# Minibinder variants against a Bacillota response regulatory domain

The target is a response regulatory domain-containing protein from Bacillota.

Target sequence: MRQRYRIIIIDDDPITRMDLVEMLQEQGYNVVADGKNGEEAVALTQLWDPHLIIMDVKMPVMDGLTATGIIRGQSDASILLLTAYSHKDVVAKAKTKGVCAFLVKPVMEEEFLPAVETLLLEKQHTLEK

Starting binder sequence: SDEEELAYYLRELRRLAKAGDIPGAFRAIRQILRLLRIISRKHPELIPEALRIKKEAMATYHAAAQ

In silico complex, binder last:
Amino acid sequence: MRQRYRIIIIDDDPITRMDLVEMLQEQGYNVVADGKNGEEAVALTQLWDPHLIIMDVKMPVMDGLTATGIIRGQSDASILLLTAYSHKDVVAKAKTKGVCAFLVKPVMEEEFLPAVETLLLEKQHTLEK
Amino acid sequence: SDEEELAYYLRELRRLAKAGDIPGAFRAIRQILRLLRIISRKHPELIPEALRIKKEAMATYHAAAQ
């Protein structure tokens, strides 16, 4: 089950990228690529056709909200955004762009892994139709 | 023990960051994060402390890496 889903991780902080990749890989998830800004998120989405994109909000070059808008026009991937703190305007704007969920950084695996599992189970249900 | 190993790498991170050894500091924080996951799995009551340690370790690394 876990190996069938293609996951991409996008964050400009190399520590956060490494931590998230390792959390997922230790649980048997398939992280097909990682990147460091929203332009890479768009490009990697086109290349890999992922089921789930885990992406930081604040990034140089292109932020996660801008990348979400572009990706939503090209892909049905579920999108989990990571933010430094929750703010009503960021959450509301993300929902209008079709973001599936939010977590506040730094994430601990007890929040992160269930969120990933939930989003992939919802994706599985949609794909089975 | 996992707690003794964590204490060791926290000291190493501080030493390596102060010395400007950024590759060494990155390796140390990688081990800290791995150990925090292990400890949190075994001792869920320690998750708030693990989060505090994670925040402090990341801040130490980022201050050195600038």

All structures and binding changes described here are computed predictions, not measurements.

1. The mutation is A50M, in the binder's third helix. Its predicted effect is a tighter hold on the target. Ala50 only grazes the target's Met108, and the longer methionine does the same, so the contacts do not explain the gain. This candidate becomes the incumbent, the design that new mutations are made on and compared with.

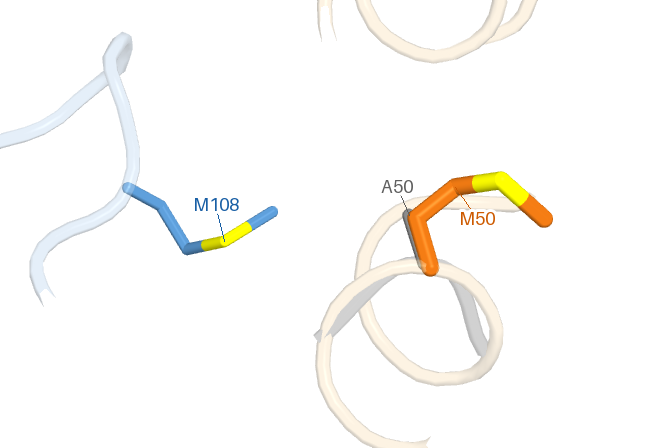
A50M beside the target's Met108, with the old side chain in gray, the new one in orange and the target residue in blue. Throughout, dashed lines are the polar contacts of just the one model drawn; the text goes by what most predictions agree on, which may be fewer bonds.

2. In the candidate with F26Y and L33K, both in helix 2, predicted recognition of the target is far poorer. The binder also sits differently. Phe26 lies against the target's Pro14, Ile15 and Met18, whereas Tyr26 meets Met108 and Glu110 and hydrogen-bonds to Glu111. Leu33 rests on the target's Asp19, while Lys33 forms a salt bridge with it and bonds to the backbone of Val107. The new polar contacts apparently cannot replace the original fit, though neither mutation can be blamed alone.

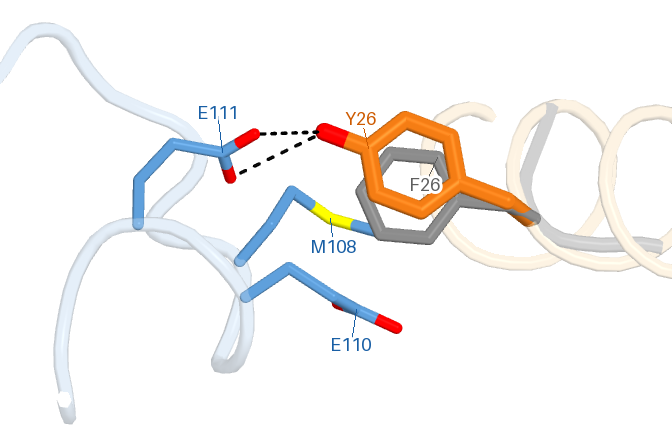
F26Y with the target's Met108, Glu110 and Glu111, the old binder superimposed on the new pose.

3. Carrying Y61F in helix 3, the binder is predicted to bind far less readily. Tyr61 leans on the target's Ile15, but with phenylalanine the binder cannot be placed reliably. Only a hydroxyl group is removed, which suggests that it matters, although the contact with Ile15 does not show why.

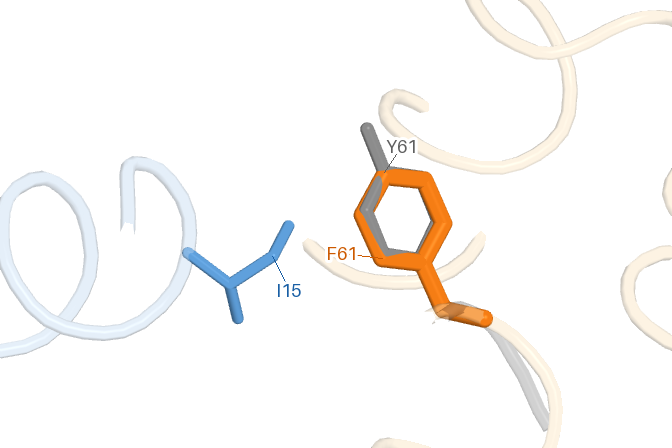
Y61F near the target's Ile15, overlaid on the incumbent's pose.

4. Consider M50W with K54L, both in helix 3. Relative to the incumbent, predicted affinity is sharply lowered. Met50 just brushes the target's Met108, while Lys54 forms a salt bridge with Asp19, touches Pro106 and hydrogen-bonds to the Val107 backbone. No dependable pose emerges for the candidate. Leucine cannot make lysine's polar interactions, and tryptophan's bulk may add to the trouble.

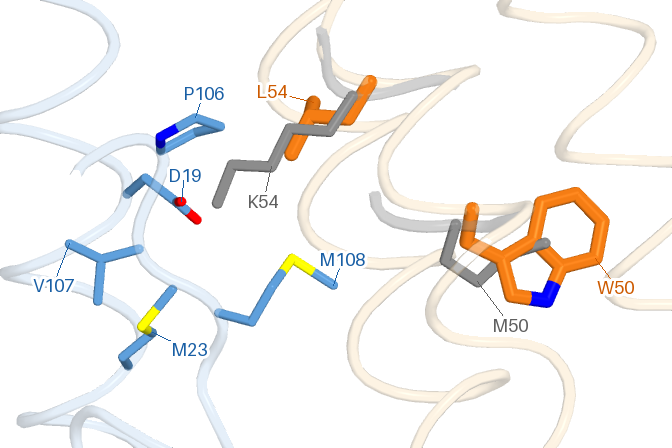
K54L and M50W on the incumbent's pose, with the target's Asp19, Met23, Pro106, Val107 and Met108.

5. The mutation is R14Q, in helix 1. The modelled hold on the target is neither appreciably tighter nor looser. Neither arginine nor glutamine keeps a contact with the target here, which may be why the charge is dispensable. The incumbent stays, still carrying only A50M.

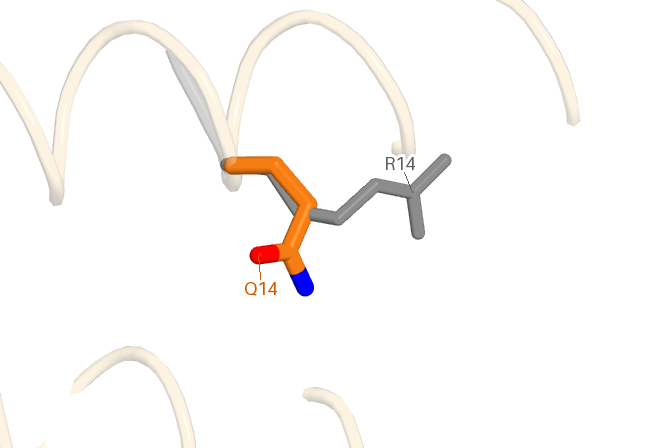
R14Q, with no target residue near enough to draw.

6. In the candidate with R37Y and S40K, both in helix 2, computed recognition is much poorer. Arg37 forms salt bridges with the target's Asp19, Glu22 and Glu26 and lies against Met23, while Ser40 only skims Met108 and Glu110. The mutated binder's placement is uncertain. Taking a positive charge out of that acidic cluster is a plausible cause, but the pair does not isolate it.

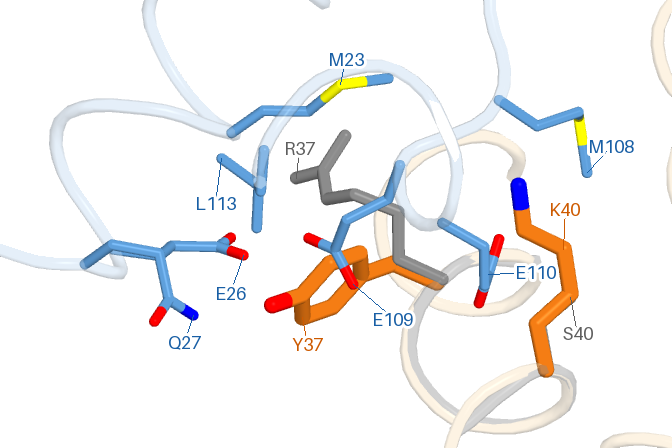
R37Y and S40K on the incumbent's pose, among target residues including Met23, Glu26, Met108 and Glu110.

7. With R30F and R41L in helix 2, the binder is expected to bind much less readily. Arg30 sits against the target's Met18 and pairs with Glu22, and Arg41 pairs with Glu26 and Glu109. The candidate has no trustworthy pose. Both replacements are hydrophobic and cannot form salt bridges, so together they probably leave this acidic stretch poorly matched.

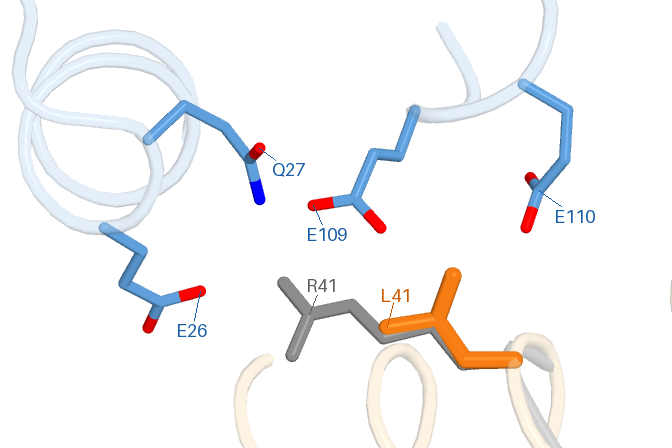
R41L on the incumbent's pose, with the target's Glu26, Gln27, Glu109 and Glu110.

8. Consider K54I, in helix 3. Against the incumbent, modelled affinity is greatly lowered. Isoleucine has no amino group to offer the target's Asp19 or the backbone of Val107, and the binder's position becomes unclear. With Met50 unchanged, replacing Lys54 is enough to cause the loss. Like the candidate containing K54L, this suggests that the site needs lysine's charged tip.

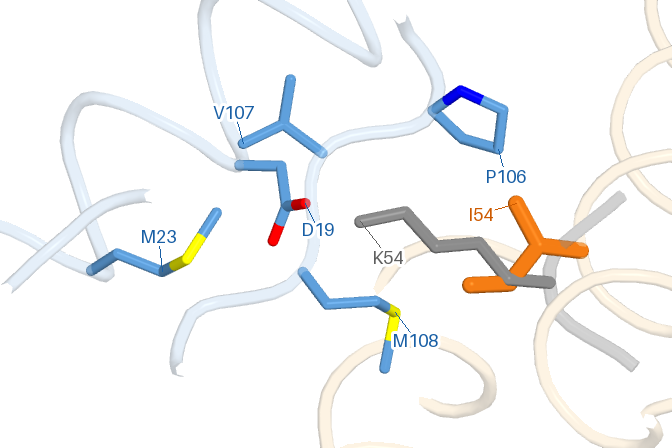
K54I with the target's Asp19, Met23, Pro106, Val107 and Met108.

9. The mutation is R30Y, in helix 2. Its predicted effect is a far looser hold. Tyrosine still lies against the target's Met18 and Glu22, but a hydrogen bond replaces the salt bridge to Glu22. Elsewhere, the binder's Leu51 loses touch with the target's Pro106. A neutral hydrogen bond seems a poor substitute for a charge pair, even when the local packing survives.

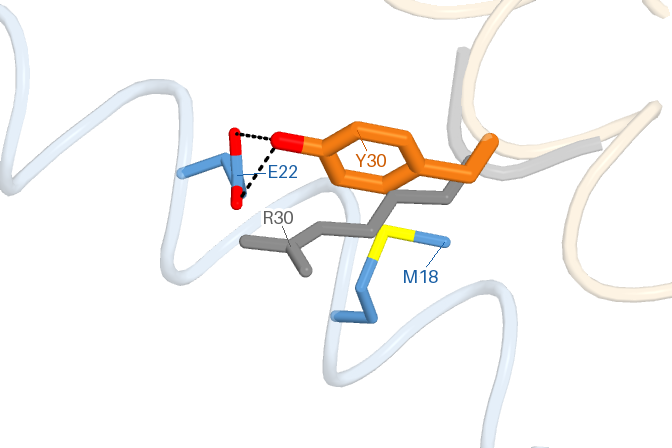
R30Y beside the target's Met18 and Glu22.

10. In the R37N candidate, predicted recognition is far poorer. Arginine reaches from helix 2 to the target's Asp19, Glu22 and Glu26, whereas asparagine is short and neutral, and gives no reliable pose. Its polarity is apparently not enough, and this time the loss traces to position 37 alone.

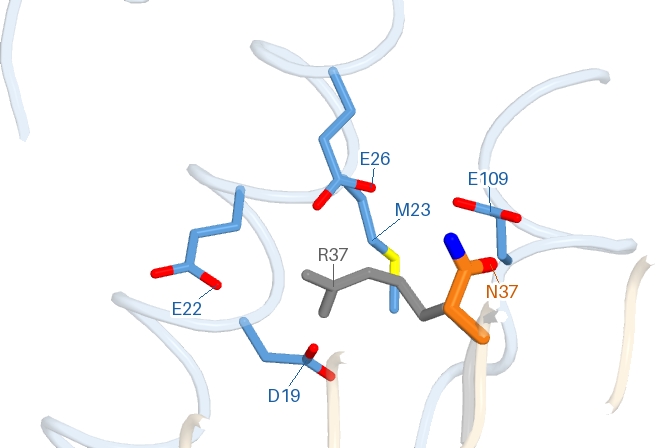
R37N on the incumbent's pose, with the target's Asp19, Glu22, Met23, Glu26 and Glu109.

11. Carrying K18D in helix 1, the binder is predicted to bind more readily. Neither lysine nor aspartate has a lasting contact with the target, so the interface offers no direct explanation. The charge reversal might act within the binder itself. This candidate becomes the incumbent, with A50M and K18D.

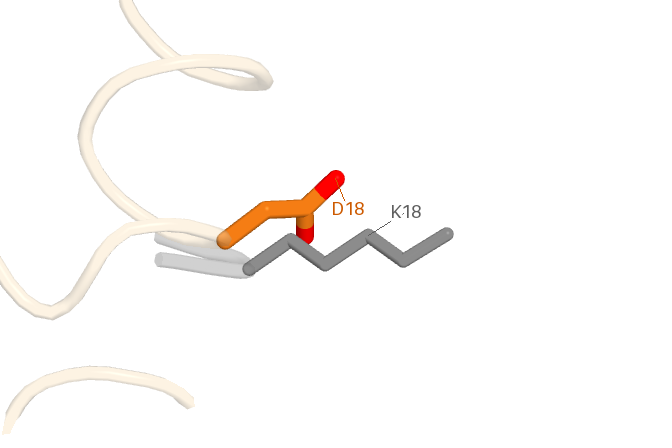
K18D, with no target residue within drawing distance.

12. Consider K55A, in helix 3. Relative to the new incumbent, computed affinity is steeply lowered. Lys55 rests against Pro106 in a target loop, while alanine keeps no contact with the target. The binder's Arg37 gains a contact with the target's Glu109, but that does not compensate. Lysine's long carbon chain probably gives the proline ring a surface that a methyl group cannot.

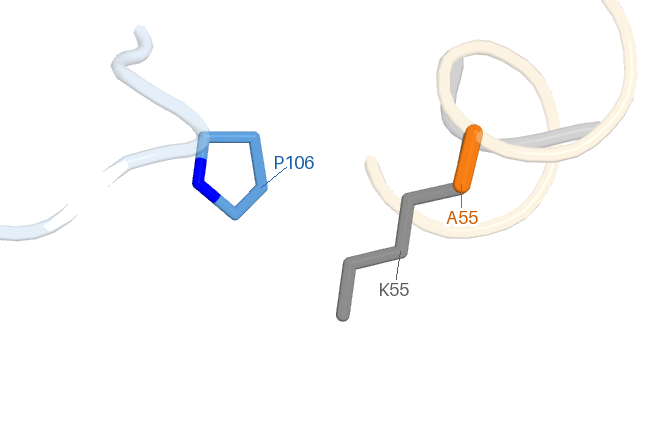
K55A beside the target's Pro106.

13. The mutation is I32V, in helix 2. The predicted hold on the target is about the same. Although this helix supplies much of the interface, neither side chain at position 32 steadily engages the target, and trimming one carbon appears to be tolerated. The incumbent keeps Ile32.

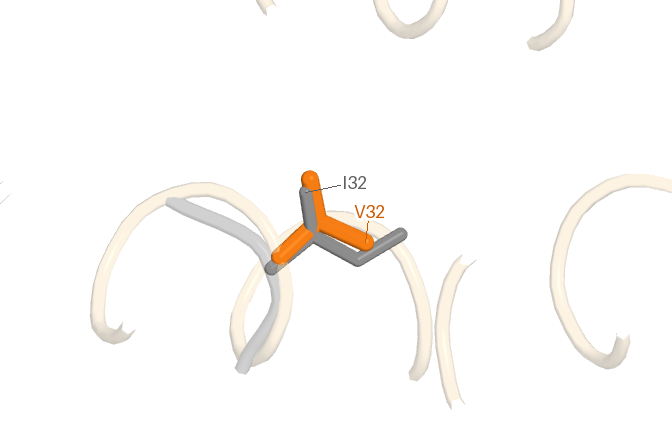
I32V, with no target residue close enough to show.

14. In the R30E candidate, modelled recognition is much poorer. The helix 2 arginine that pairs with the target's Glu22 becomes an acid likely to repel it, and no convincing pose results. Together with R30Y and the candidate containing R30F, this points to a need for positive charge at position 30.

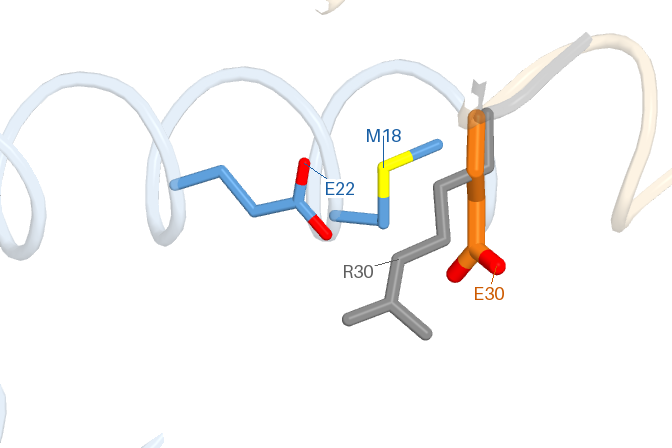
R30E on the incumbent's pose, with the target's Met18 and Glu22.

15. With R37V in helix 2, the binder is expected to bind far less readily. Valine is short and nonpolar, unable to reproduce arginine's salt bridges to the target's Asp19, Glu22 and Glu26, and the binder's placement is again doubtful. Tyrosine, asparagine and valine differ widely in shape, so the missing charge is the likeliest common thread.

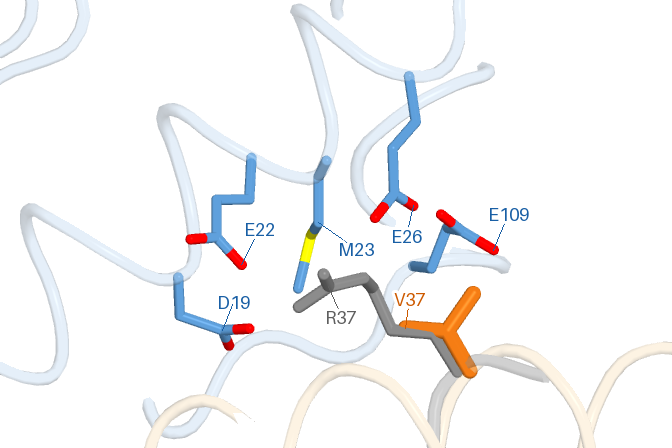
R37V on the incumbent's pose, with the target's Asp19, Glu22, Met23, Glu26 and Glu109.

16. Consider Y61R, in helix 3. Compared with the incumbent, predicted affinity is greatly lowered. The ring that rests on the target's Ile15 gives way to a flexible, charged chain, and the complex cannot be modelled with confidence. Positive charge seems ill suited to this hydrophobic spot. Since phenylalanine also fares badly, the preference appears to be for tyrosine specifically.

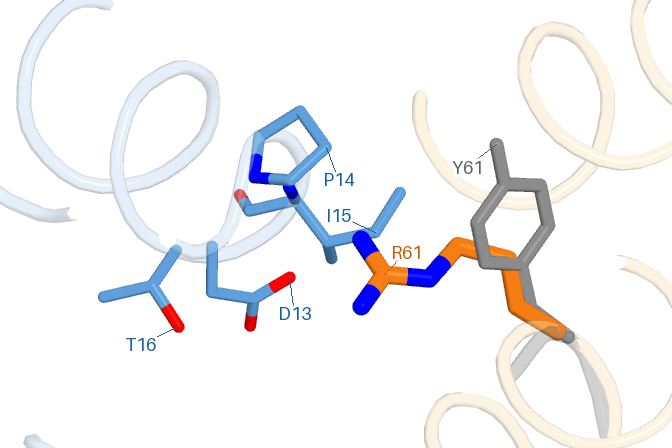
Y61R on the incumbent's pose, with the target's Asp13, Pro14, Ile15 and Thr16.

17. The mutations are L36I in helix 2 and K55I in helix 3. Their predicted effect is a tighter hold. Leu36 has no regular contact with the target, while Ile36 lightly touches its Met108. Ile55 sits against the target's Pro106, as lysine did. Read alongside K55A, this suggests that position 55 needs enough bulk to reach the proline and can do without a charge. The gain cannot be assigned to either mutation alone, and both join the incumbent.

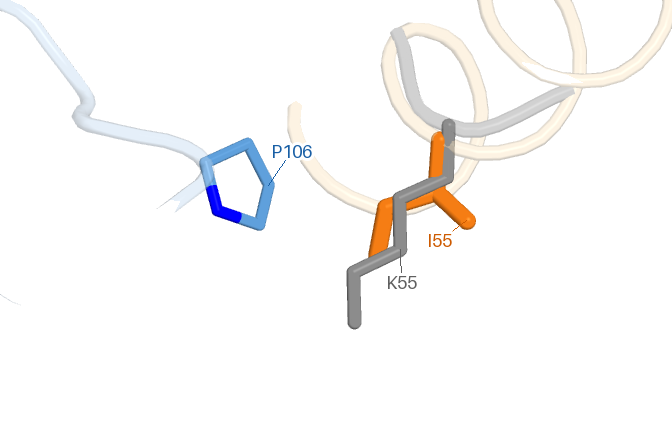
K55I beside the target's Pro106.

18. In the L51Y candidate, predicted recognition is essentially unchanged. Leu51, in helix 3, lies against the target's Met108, and the larger tyrosine reaches Pro106 as well. The binder's Lys54 also picks up a contact with that proline. The extra contact brings no clear benefit, so the incumbent keeps Leu51.

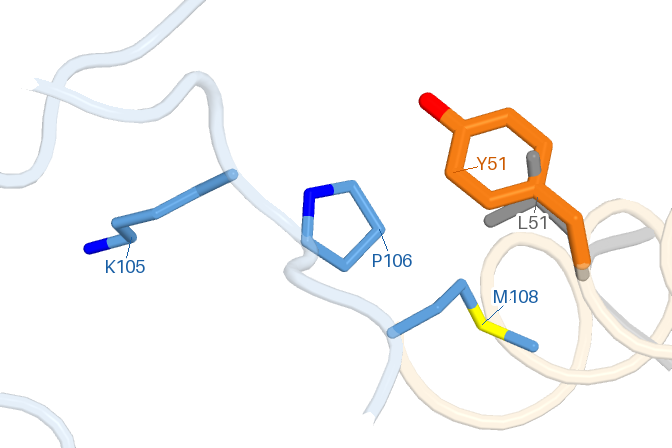
L51Y with the target's Lys105, Pro106 and Met108.

19. Carrying I29F in helix 2 and I47M in helix 3, the binder is predicted to bind much less readily. Position 29 stays on the target's Ile15, while position 47 shifts from Glu110 to Met108. The binder's Leu33 gains a contact with Ile15, but its Phe26, Arg30 and Met58 lose their packing against the target's Met18, Glu22 and Ile15, respectively. The larger ring may be crowding its neighbours, though I47M could also contribute. Neither mutation is kept.

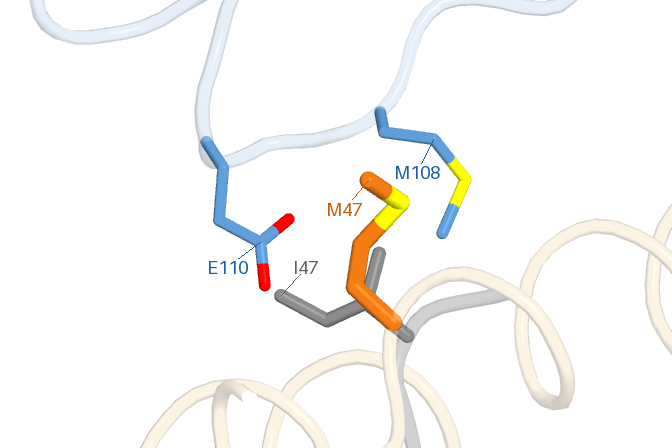
I47M with the target's Met108 and Glu110.

The best design overall is candidate 17, which carries K18D, L36I, A50M and K55I. It is predicted to bind far better than the starting design, and its interface is modelled with confidence.

Final binder sequence: SDEEELAYYLRELRRLADAGDIPGAFRAIRQILRLIRIISRKHPELIPEMLRIKIEAMATYHAAAQ

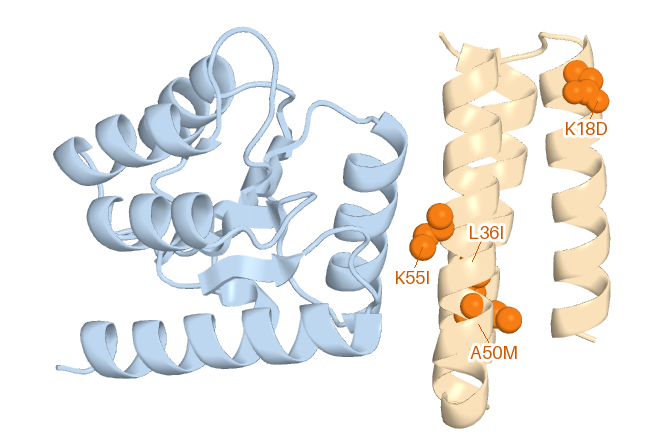
The final complex, with the target in pale blue, the binder in pale orange and the side chains changed by K18D, L36I, A50M and K55I as orange spheres.

Against this target, the predictions favor long, positively charged side chains facing the acidic patch of Asp19, Glu22, Glu26 and Glu109. The binder supplies Arg30, Arg37, Arg41 and Lys54, with the lysine also bonding to the backbone of the target's Val107. Single mutations support positions 30, 37 and 54, while Arg41 is tested only as part of a pair.

Around those charges, the favored design relies mostly on nonpolar packing. The binder's Phe26, Ile29, Met58 and Tyr61 gather around the target's Ile15, with tyrosine preferred at 61. Binder Leu33 rests on target Asp19, and binder His62 hydrogen-bonds to target Asp13. On the other side, the binder's Ile55, Leu51 and Ile47 meet the target's Pro106, Met108 and Glu110, and position 51 also accepts tyrosine. Met50 and Asp18 in the binder are favored for reasons the contacts do not reveal.

The predictions argue against neutralizing or reversing the interface's positive charges, replacing Tyr61, or shortening position 55 until it loses the proline. They also disfavor the pairs F26Y with L33K and I29F with I47M, which gain new contacts while disturbing the packing around the target's Ile15 and Met18.